Biochemist: The target is tRNA threonylcarbamoyladenosine biosynthesis protein TsaE, from a Caldilineaceae bacterium.

Target sequence: MSTPPPSAENVWWWQTTTAVETQALGSAIGKYLQPGMILALYGTLGAGKTALTKGIAAGLGITATVTSPTFVFVNEYATPAGLALIHMDSYRLGEAPNEAALEAFTLGLDEILSRDDVIVVIEWAELVQAFLPADHLQITLRYSEEAPNLREIIGVAHGPVSAACLAAIPHQFDV

Starting binder: MNIDGITIEIEIEPSPQDPEYVVLYLFLHYSPDHVSYLLLKVEKDDEEAINAALDIFEKIIEKL

Modelled complex:
Amino acid sequence: MSTPPPSAENVWWWQTTTAVETQALGSAIGKYLQPGMILALYGTLGAGKTALTKGIAAGLGITATVTSPTFVFVNEYATPAGLALIHMDSYRLGEAPNEAALEAFTLGLDEILSRDDVIVVIEWAELVQAFLPADHLQITLRYSEEAPNLREIIGVAHGPVSAACLAAIPHQFDV
Amino acid sequence: MNIDGITIEIEIEPSPQDPEYVVLYLFLHYSPDHVSYLLLKVEKDDEEAINAALDIFEKIIEKL
């Protein structure tokens, strides 16, 4: 891991150079998640959102194969601790951004996000930002054409529960 | 219902978030530890919308 950029208040920065490192970061994050937390993942296609999600699932002790949900389906995985990981992908809602809020309501996103007994990971969260509760963990994944294997992963904690989680995550983690 | 080892369930429940709505679930149970579902939230007295949601579920099931 190269030296991260300086952190700001409730903002954390990581860099990874392989999908394995991105999964290792996800695993480190997953070990500190609490029921009721929502992780909103932002980033372009190929930026590593699914690799991070697989890592998060592994950090929660999930052994099932984790794949991105098809279209509008929600994937729910049991953990050994007895809570569940919900994995959502909002990509399809972006076909008509002005209609995304209505489609998200019809698909019951507020029903899912109100559960306090699960952890929710949302890929393509920019399309459903209006539904996110005040307390959530925003994670943005970016890549650079100049360094195509490098991923910049930026965590922003919105609210005290998410901030406490980010503060607990080690700055160094095993791959 | 069972198709190719996937247990399929359809449920209709009152919405805990919005009492004028129902939530319709199509559950696909892949294993005891992995379920996928589609949720459709419709007004409880809108029979046309409820039937349309169920038709969507049946079309999905036909393609499994």

Structural biologist: Every structure and binding effect here is a model's prediction, and experiments might show something different.

Biochemist: The first trial is Q17M+D33E, both in binder loops. Gln17 rests on target Glu111 and hydrogen-bonds to Ser114, while Asp33 makes a backbone hydrogen bond with target Ala78. Does the pair strengthen binding?

Structural biologist: No, predicted binding stays about the same. Met17 keeps the packing without the hydrogen bond, and Glu33 keeps the backbone link. The starting design remains the template, the best so far, on which each trial builds.

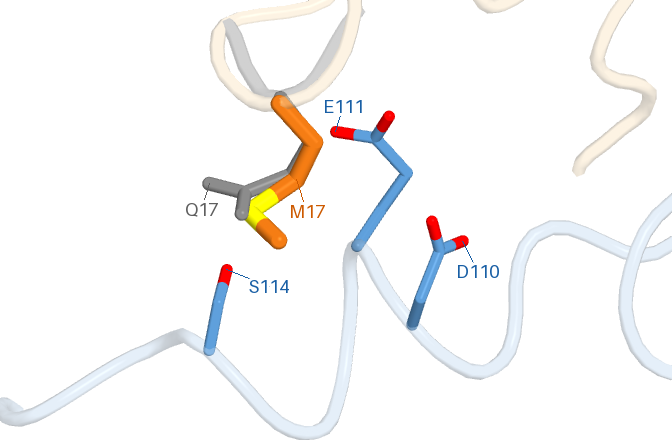
Q17M near target Asp110, Glu111 and Ser114, with the old side chain gray, the new one orange and target residues blue. Only one of the repeated predictions is pictured each time, with dashes for its possible hydrogen bonds; only those that persist from model to model count as bonds in the text.

Biochemist: In the binder's third strand, Tyr21 lies against target Phe105. Would Y21R compromise the hold?

Structural biologist: Unlikely; the modelled hold tightens, and this becomes the template. Arg21 lies against target Leu107, and binder Leu39 and Leu40 gain contacts along that helix. Binder Asp18 also no longer sits close to the target's acidic Asp110 and Glu111. Better packing and less repulsion probably both help.

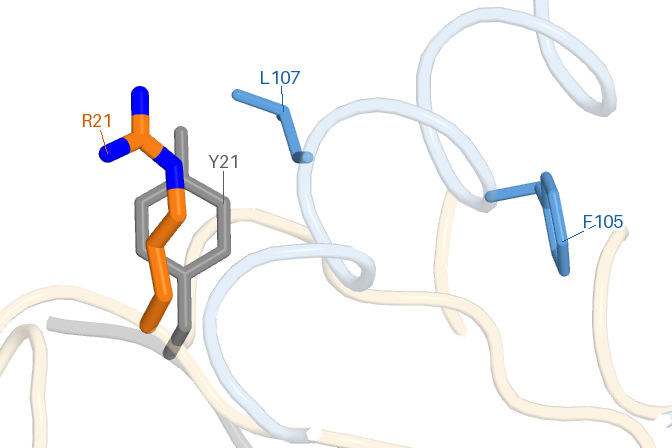
Y21R with target Phe105 and Leu107.

Biochemist: Y37N+L38I+L39Q alters the binder's fourth strand. Tyr37 contacts target Val74 and Glu76, Leu38 meets Val72 and Phe73, and Leu39 meets Gly108 and Ile112. Does binding rise?

Structural biologist: No, it is predicted to fall sharply. Asn37 retains only the backbone bond to Val74, and Gln39 loses Gly108, though Ile38 adds target Phe71. Polar amides may cover this largely nonpolar surface poorly, but the edits can't be separated.

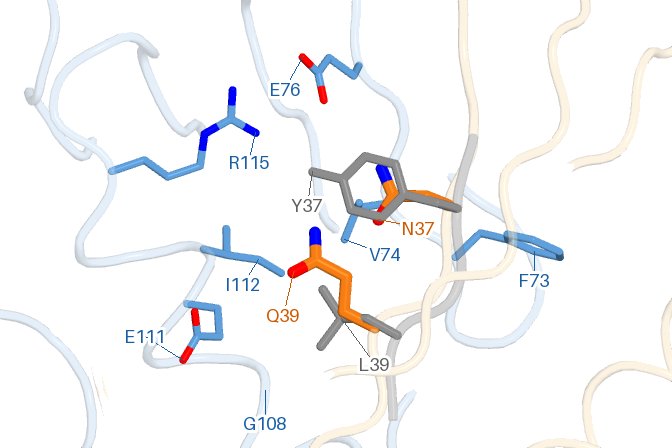
Y37N and L39Q among target Phe73, Val74, Glu76, Gly108 and Ile112.

Biochemist: Judge V23K+L39M. Binder Val23 touches target Glu111, and Leu39 sits on Gly108 and Ile112. Does binding drop?

Structural biologist: Yes, steeply, in the prediction. Lys23 forms a salt bridge with Glu111, but binder Lys41 loses its bridge to target Asp110, and Met39 leaves Ile112. The new ion pair may not repay what it disturbs.

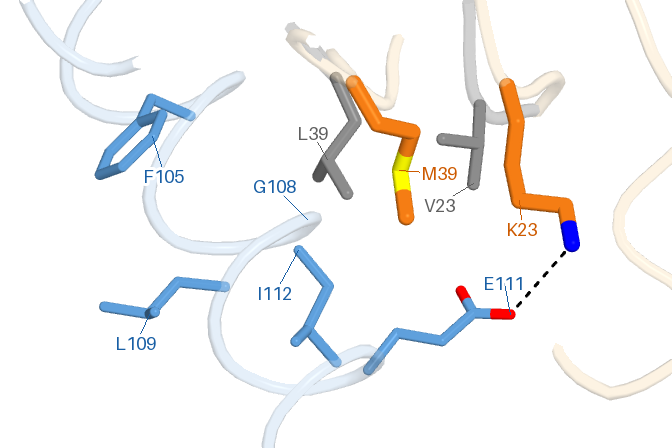
V23K and L39M near target Gly108, Glu111 and Ile112.

Biochemist: Next is R21Y+L28H+K41H. Binder Arg21 touches target Leu107, Leu28 touches Phe73, and Lys41 forms salt bridges with Asp110 and Glu111. Does this strengthen binding?

Structural biologist: No, computed binding gets much weaker. Tyr21 only grazes Leu107, His28 has no stable contact, and His41 trades the salt bridges for a hydrogen bond to Glu111. Any of these losses could contribute.

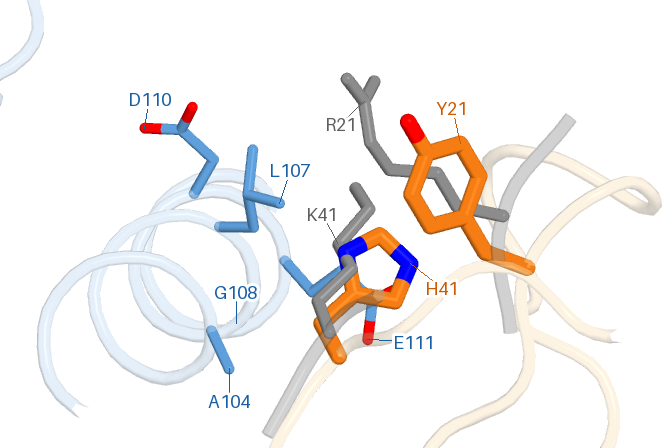
R21Y and K41H near target Leu107, Asp110 and Glu111.

Biochemist: Binder Val35 pairs with target Glu76 through the backbone, and Leu39 covers Gly108 and Ile112. Would V35M+L39I compromise the hold?

Structural biologist: Unlikely; the predicted hold is about the same, so the template stays. Both new residues keep those partners, which suggests that these positions accept some variety in nonpolar shape.

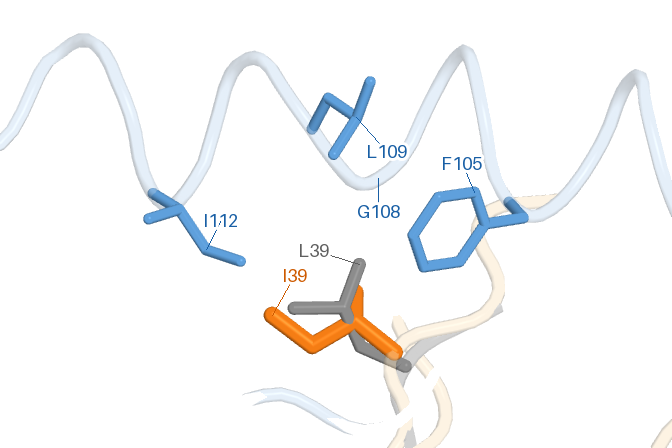
L39I beside target Gly108 and Ile112.

Biochemist: Binder Ser36 hydrogen-bonds to target Asn75, and Lys41 pairs with Asp110 and Glu111. Does binding rise after S36W+K41M?

Structural biologist: No, the model has it falling a long way. Met41 keeps the lysine's packing but cannot form salt bridges. Trp36 leans on target Thr70 and Asn75 without the hydrogen bond, and binder Leu26 and Leu28 lose target Phe73. Lost charge and added bulk are both plausible causes.

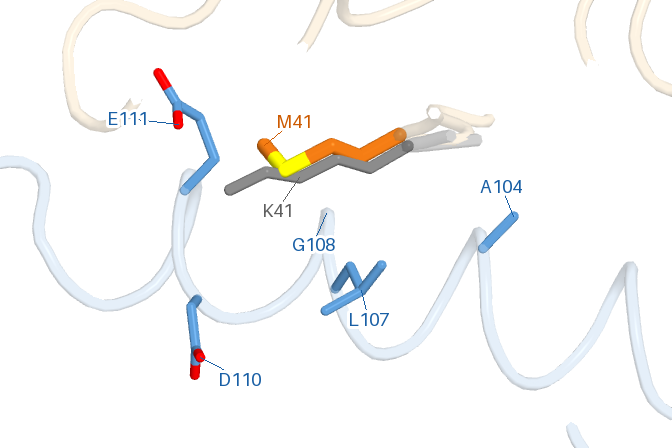
K41M near target Leu107, Asp110 and Glu111.

Biochemist: Judge L28M+L40R+K41F. Binder Leu28 contacts target Phe73, Leu40 contacts Ala104 and Phe105, and Lys41 reaches the acidic pair. Does binding drop?

Structural biologist: Yes, it is expected to drop heavily. No reliable bound arrangement emerges, so I can't describe new contacts. Putting charge on a nonpolar patch while removing it beside the acids seems a poor match.

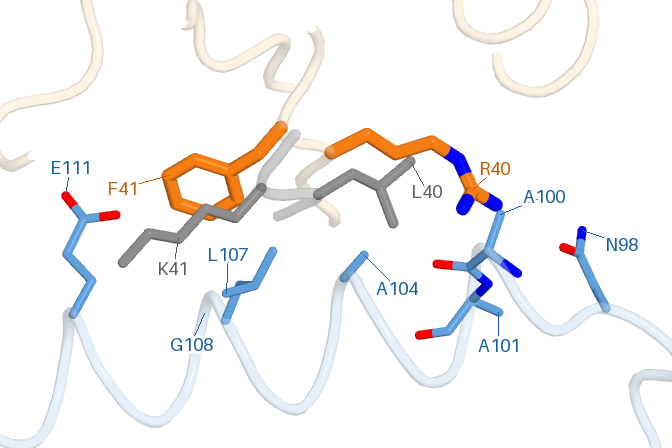
L40R and K41F near target Ala104, Leu107 and Glu111.

Biochemist: Binder Gln17 now touches target Asp110 and Glu111, and Ile60, in the binder's helix, touches Phe71 and Phe73. Does Q17F+I60T strengthen binding?

Structural biologist: No, modelled binding hardly changes, and neither edit is kept. Phe17 rests on target Glu111 and Ser114, while Thr60 retains only Phe73. Either both positions are tolerant or the effects cancel.

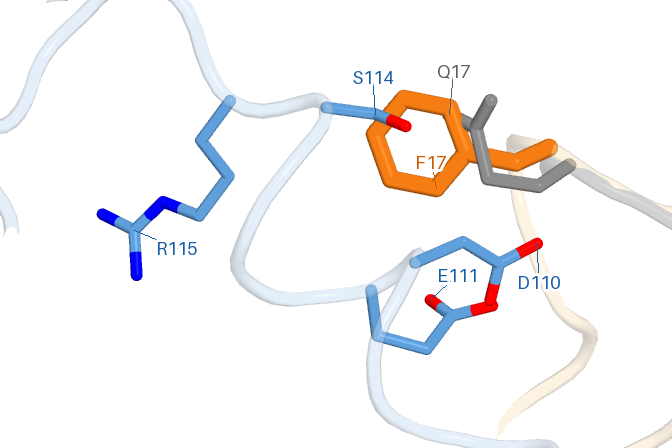
Q17F near target Asp110, Glu111 and Ser114.

Biochemist: Binder Asp33 bonds to the backbone of target Ala78, His34 lies on Tyr77, and Val42 just brushes Ala104. Would D33E+H34F+V42I compromise the hold?

Structural biologist: Unlikely; it tightens in the prediction, and all three edits enter the template. Glu33 keeps the backbone bond, Phe34 covers target Asn75 as well as Tyr77, and Ile42 reaches Ala104. Fuller packing at both ends of the fourth strand may explain it, though no edit is isolated.

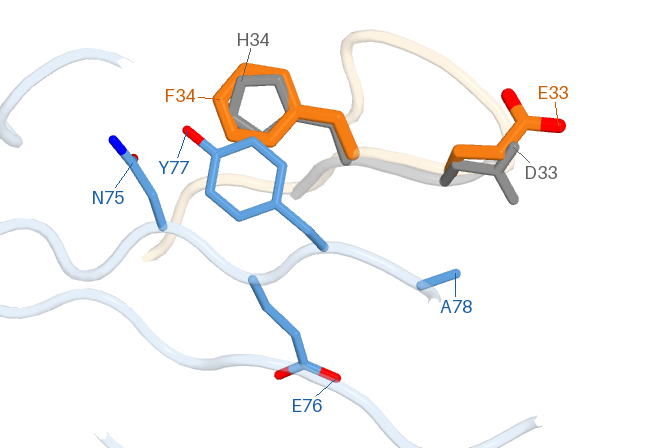
D33E and H34F along target Asn75, Glu76, Tyr77 and Ala78.

Biochemist: Binder Arg21 rests on target Leu107, and Ser36 now hydrogen-bonds to both Asn75 and the Val74 backbone. Does binding rise after R21M+S36L?

Structural biologist: No, predicted binding falls. Met21 scarcely reaches Leu107, and Leu36 exchanges the hydrogen bonds for contact with target Phe73. Together with the tryptophan variant, this hints that position 36 suits a small polar residue, although neither change comes alone.

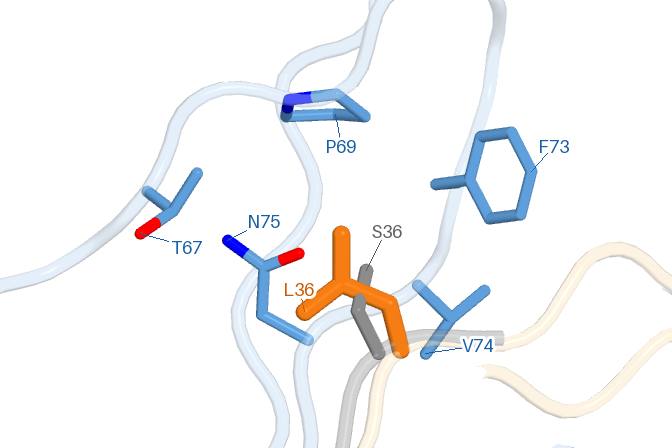
S36L near target Phe73, Val74 and Asn75.

Biochemist: Judge L26E+L39I. Binder Leu26 touches target Phe73, and Leu39 touches Gly108 and Ile112. Does binding drop?

Structural biologist: No, computed binding climbs, giving a new template. Glu26 has no lasting target contact, while Ile39 adds Glu111. Binder Tyr37, Leu38 and Ile56 gain target Ile112, Val72 and Phe105, respectively. The binder may seat better overall, but L39I brings no gain alongside V35M, so the credit is uncertain.

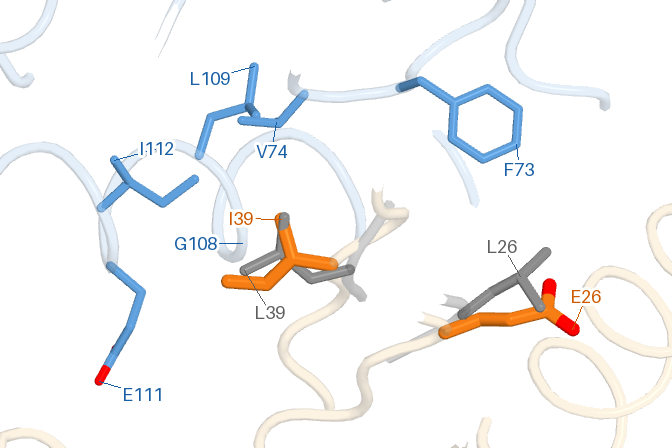
L26E and L39I with target Phe73, Gly108, Glu111 and Ile112.

Biochemist: In a binder loop, Ser15 hydrogen-bonds to target Glu111. Does S15E strengthen binding?

Structural biologist: No, predicted binding is far weaker, and the model finds no convincing placement for the binder. Replacing a hydrogen-bond donor with a larger, negative side chain next to Glu111 probably turns attraction into repulsion.

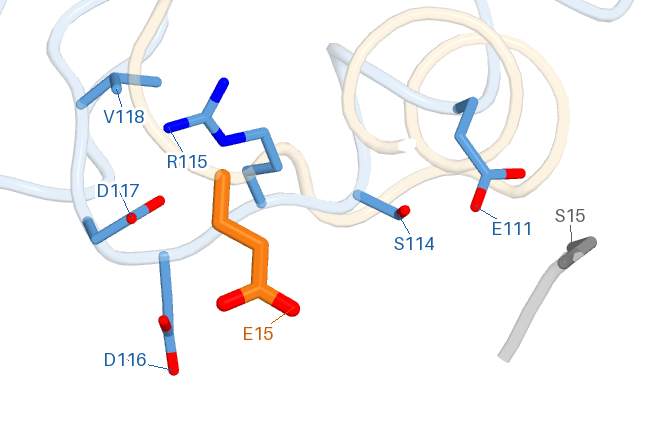
S15E laid onto the template's pose, near target Glu111, Ser114, Asp116 and Asp117.

Biochemist: Binder Gln17 now rests on target Ser114, while Lys59, in the binder's helix, makes no consistent target contact. Would Q17T+K59E compromise the hold?

Structural biologist: Unlikely; the hold is expected to stay about level, and the template is unchanged. Thr17 hydrogen-bonds to target Glu111, and Glu59 remains without a steady partner. Position 17 again appears permissive.

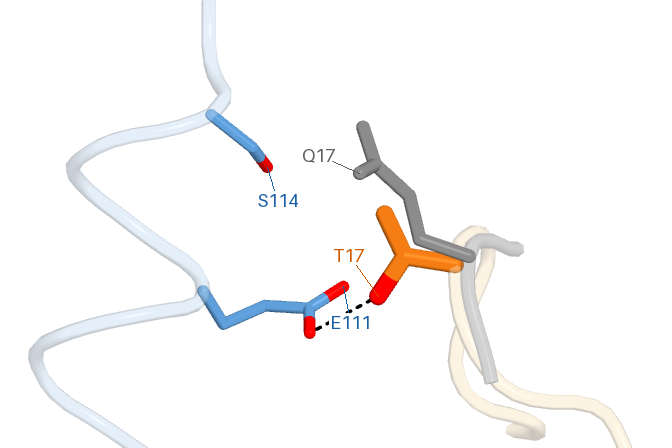
Q17T with target Glu111 and Ser114.

Biochemist: Binder Leu38 nestles among target Phe71, Val72, Phe73 and Phe105. Does binding rise after L38A?

Structural biologist: No, it falls greatly in the model. Ala38 reaches only Phe73. This single edit suggests that the hydrophobic cluster needs a side chain large enough to fill it.

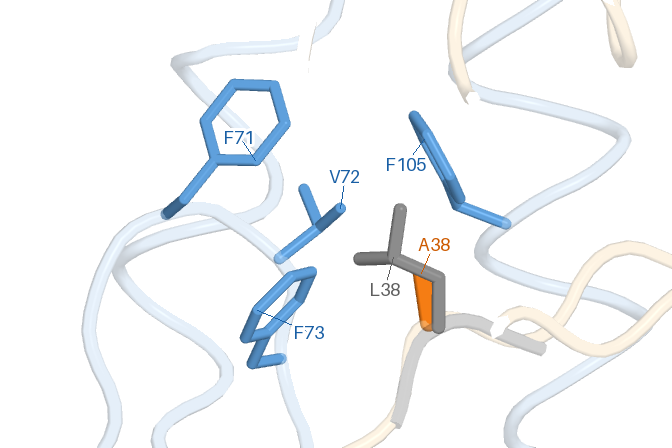
L38A among target Phe71, Val72, Phe73 and Phe105.

Biochemist: Judge P16G+E33Q+Y37F. Binder Pro16 grazes target Glu111, Glu33 bonds to the Ala78 backbone, and Tyr37 lies on Val74 and Ile112 and hydrogen-bonds to Glu76. Does binding drop?

Structural biologist: Yes, predicted binding drops sharply, with no trustworthy pose to inspect. Glycine may loosen the loop, and phenylalanine lacks the hydroxyl that can bond to Glu76, but these are only inferences from chemistry.

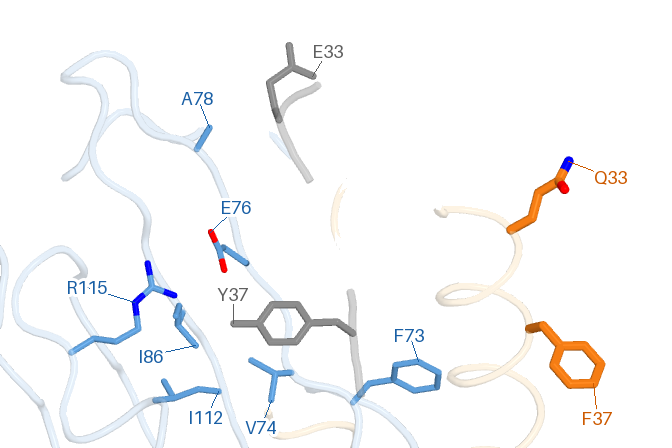
E33Q and Y37F laid onto the template's pose, near target Val74, Glu76, Ala78 and Ile112.

Biochemist: Binder Pro16 is at the fringe of target Glu111, and Phe34 covers Asn75 and Tyr77. Does P16F+F34H strengthen binding?

Structural biologist: No, modelled binding weakens greatly. Phe16 makes a backbone hydrogen bond to Glu111, but His34 touches only Tyr77, and binder Leu38 loses target Phe105. Earlier templates accommodate histidine at 34, so losing the loop's proline may share the blame.

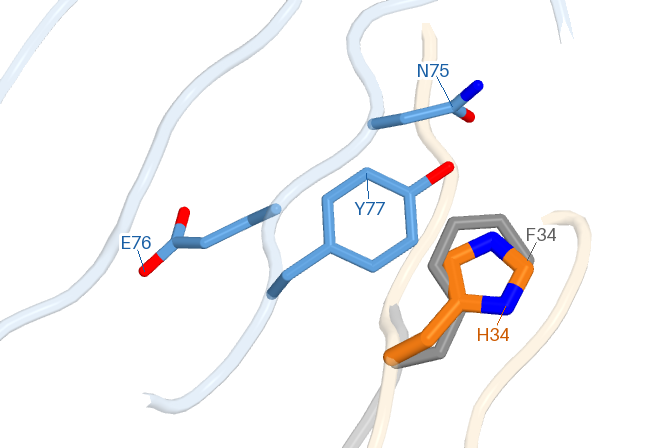
F34H beside target Asn75, Glu76 and Tyr77.

Biochemist: Binder Leu28, in the third strand, sits against target Phe73. Would L28K compromise the hold?

Structural biologist: Yes, severely, according to the prediction. Lys28 finds no stable partner, and binder Ser15, Arg21 and Val23 lose their contacts with target Glu111 and Leu107. A charge in place of this nonpolar contact probably shifts how the whole sheet sits.

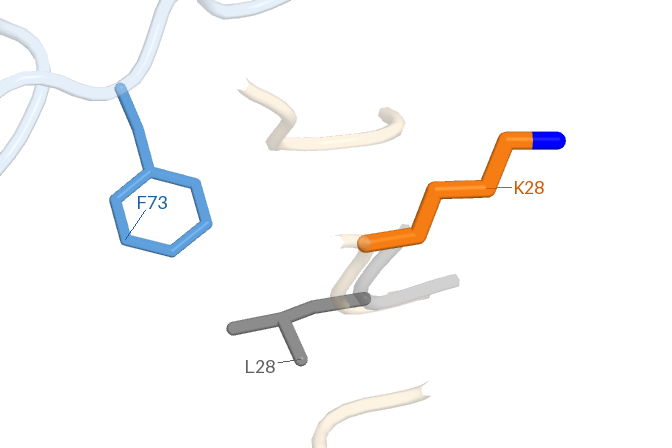
L28K beside target Phe73.

Biochemist: Which design is best overall?

Structural biologist: The template carrying Y21R+L26E+D33E+H34F+L39I+V42I. Its predicted binding is far better than the starting design's, and its interface is modelled with confidence.

Final binder: MNIDGITIEIEIEPSPQDPERVVLYEFLHYSPEFVSYLILKIEKDDEEAINAALDIFEKIIEKL

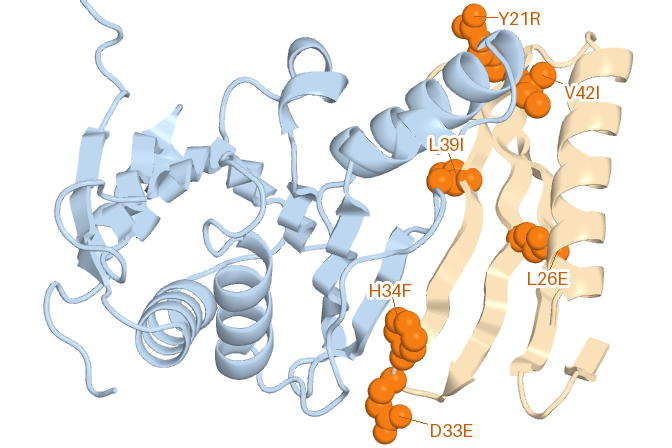
The final complex, with the target pale blue, the binder pale orange and side chains that differ from the start as orange spheres.

Biochemist: What does this target want from a binder?

Structural biologist: The predictions favor a strand that pairs with the target backbone at Val74 and Glu76 and continues along the helix from Ala104 to Ile112. Nonpolar binder residues fill this site: Leu38 in the phenylalanine cluster, Leu28 on target Phe73, Ile39 on Ile112, and Leu40 and Ile42 on Ala104. Aromatic Phe34 and Tyr37 cover the target strand, with small, polar Ser36 bonding between them. Near the target's acidic Asp110 and Glu111, the favored binder residues are Ser15 as a hydrogen-bond donor, Lys41 for a salt bridge, and Arg21, which lies on Leu107. Position 17 tolerates variety.

The clearest things to avoid, each predicted from a single edit, are an acid at binder position 15, a lysine at 28 and a side chain as small as alanine at 38. Replacing binder Pro16, Ser36, Tyr37 or Lys41 also looks unfavorable, though that evidence comes only from combined edits.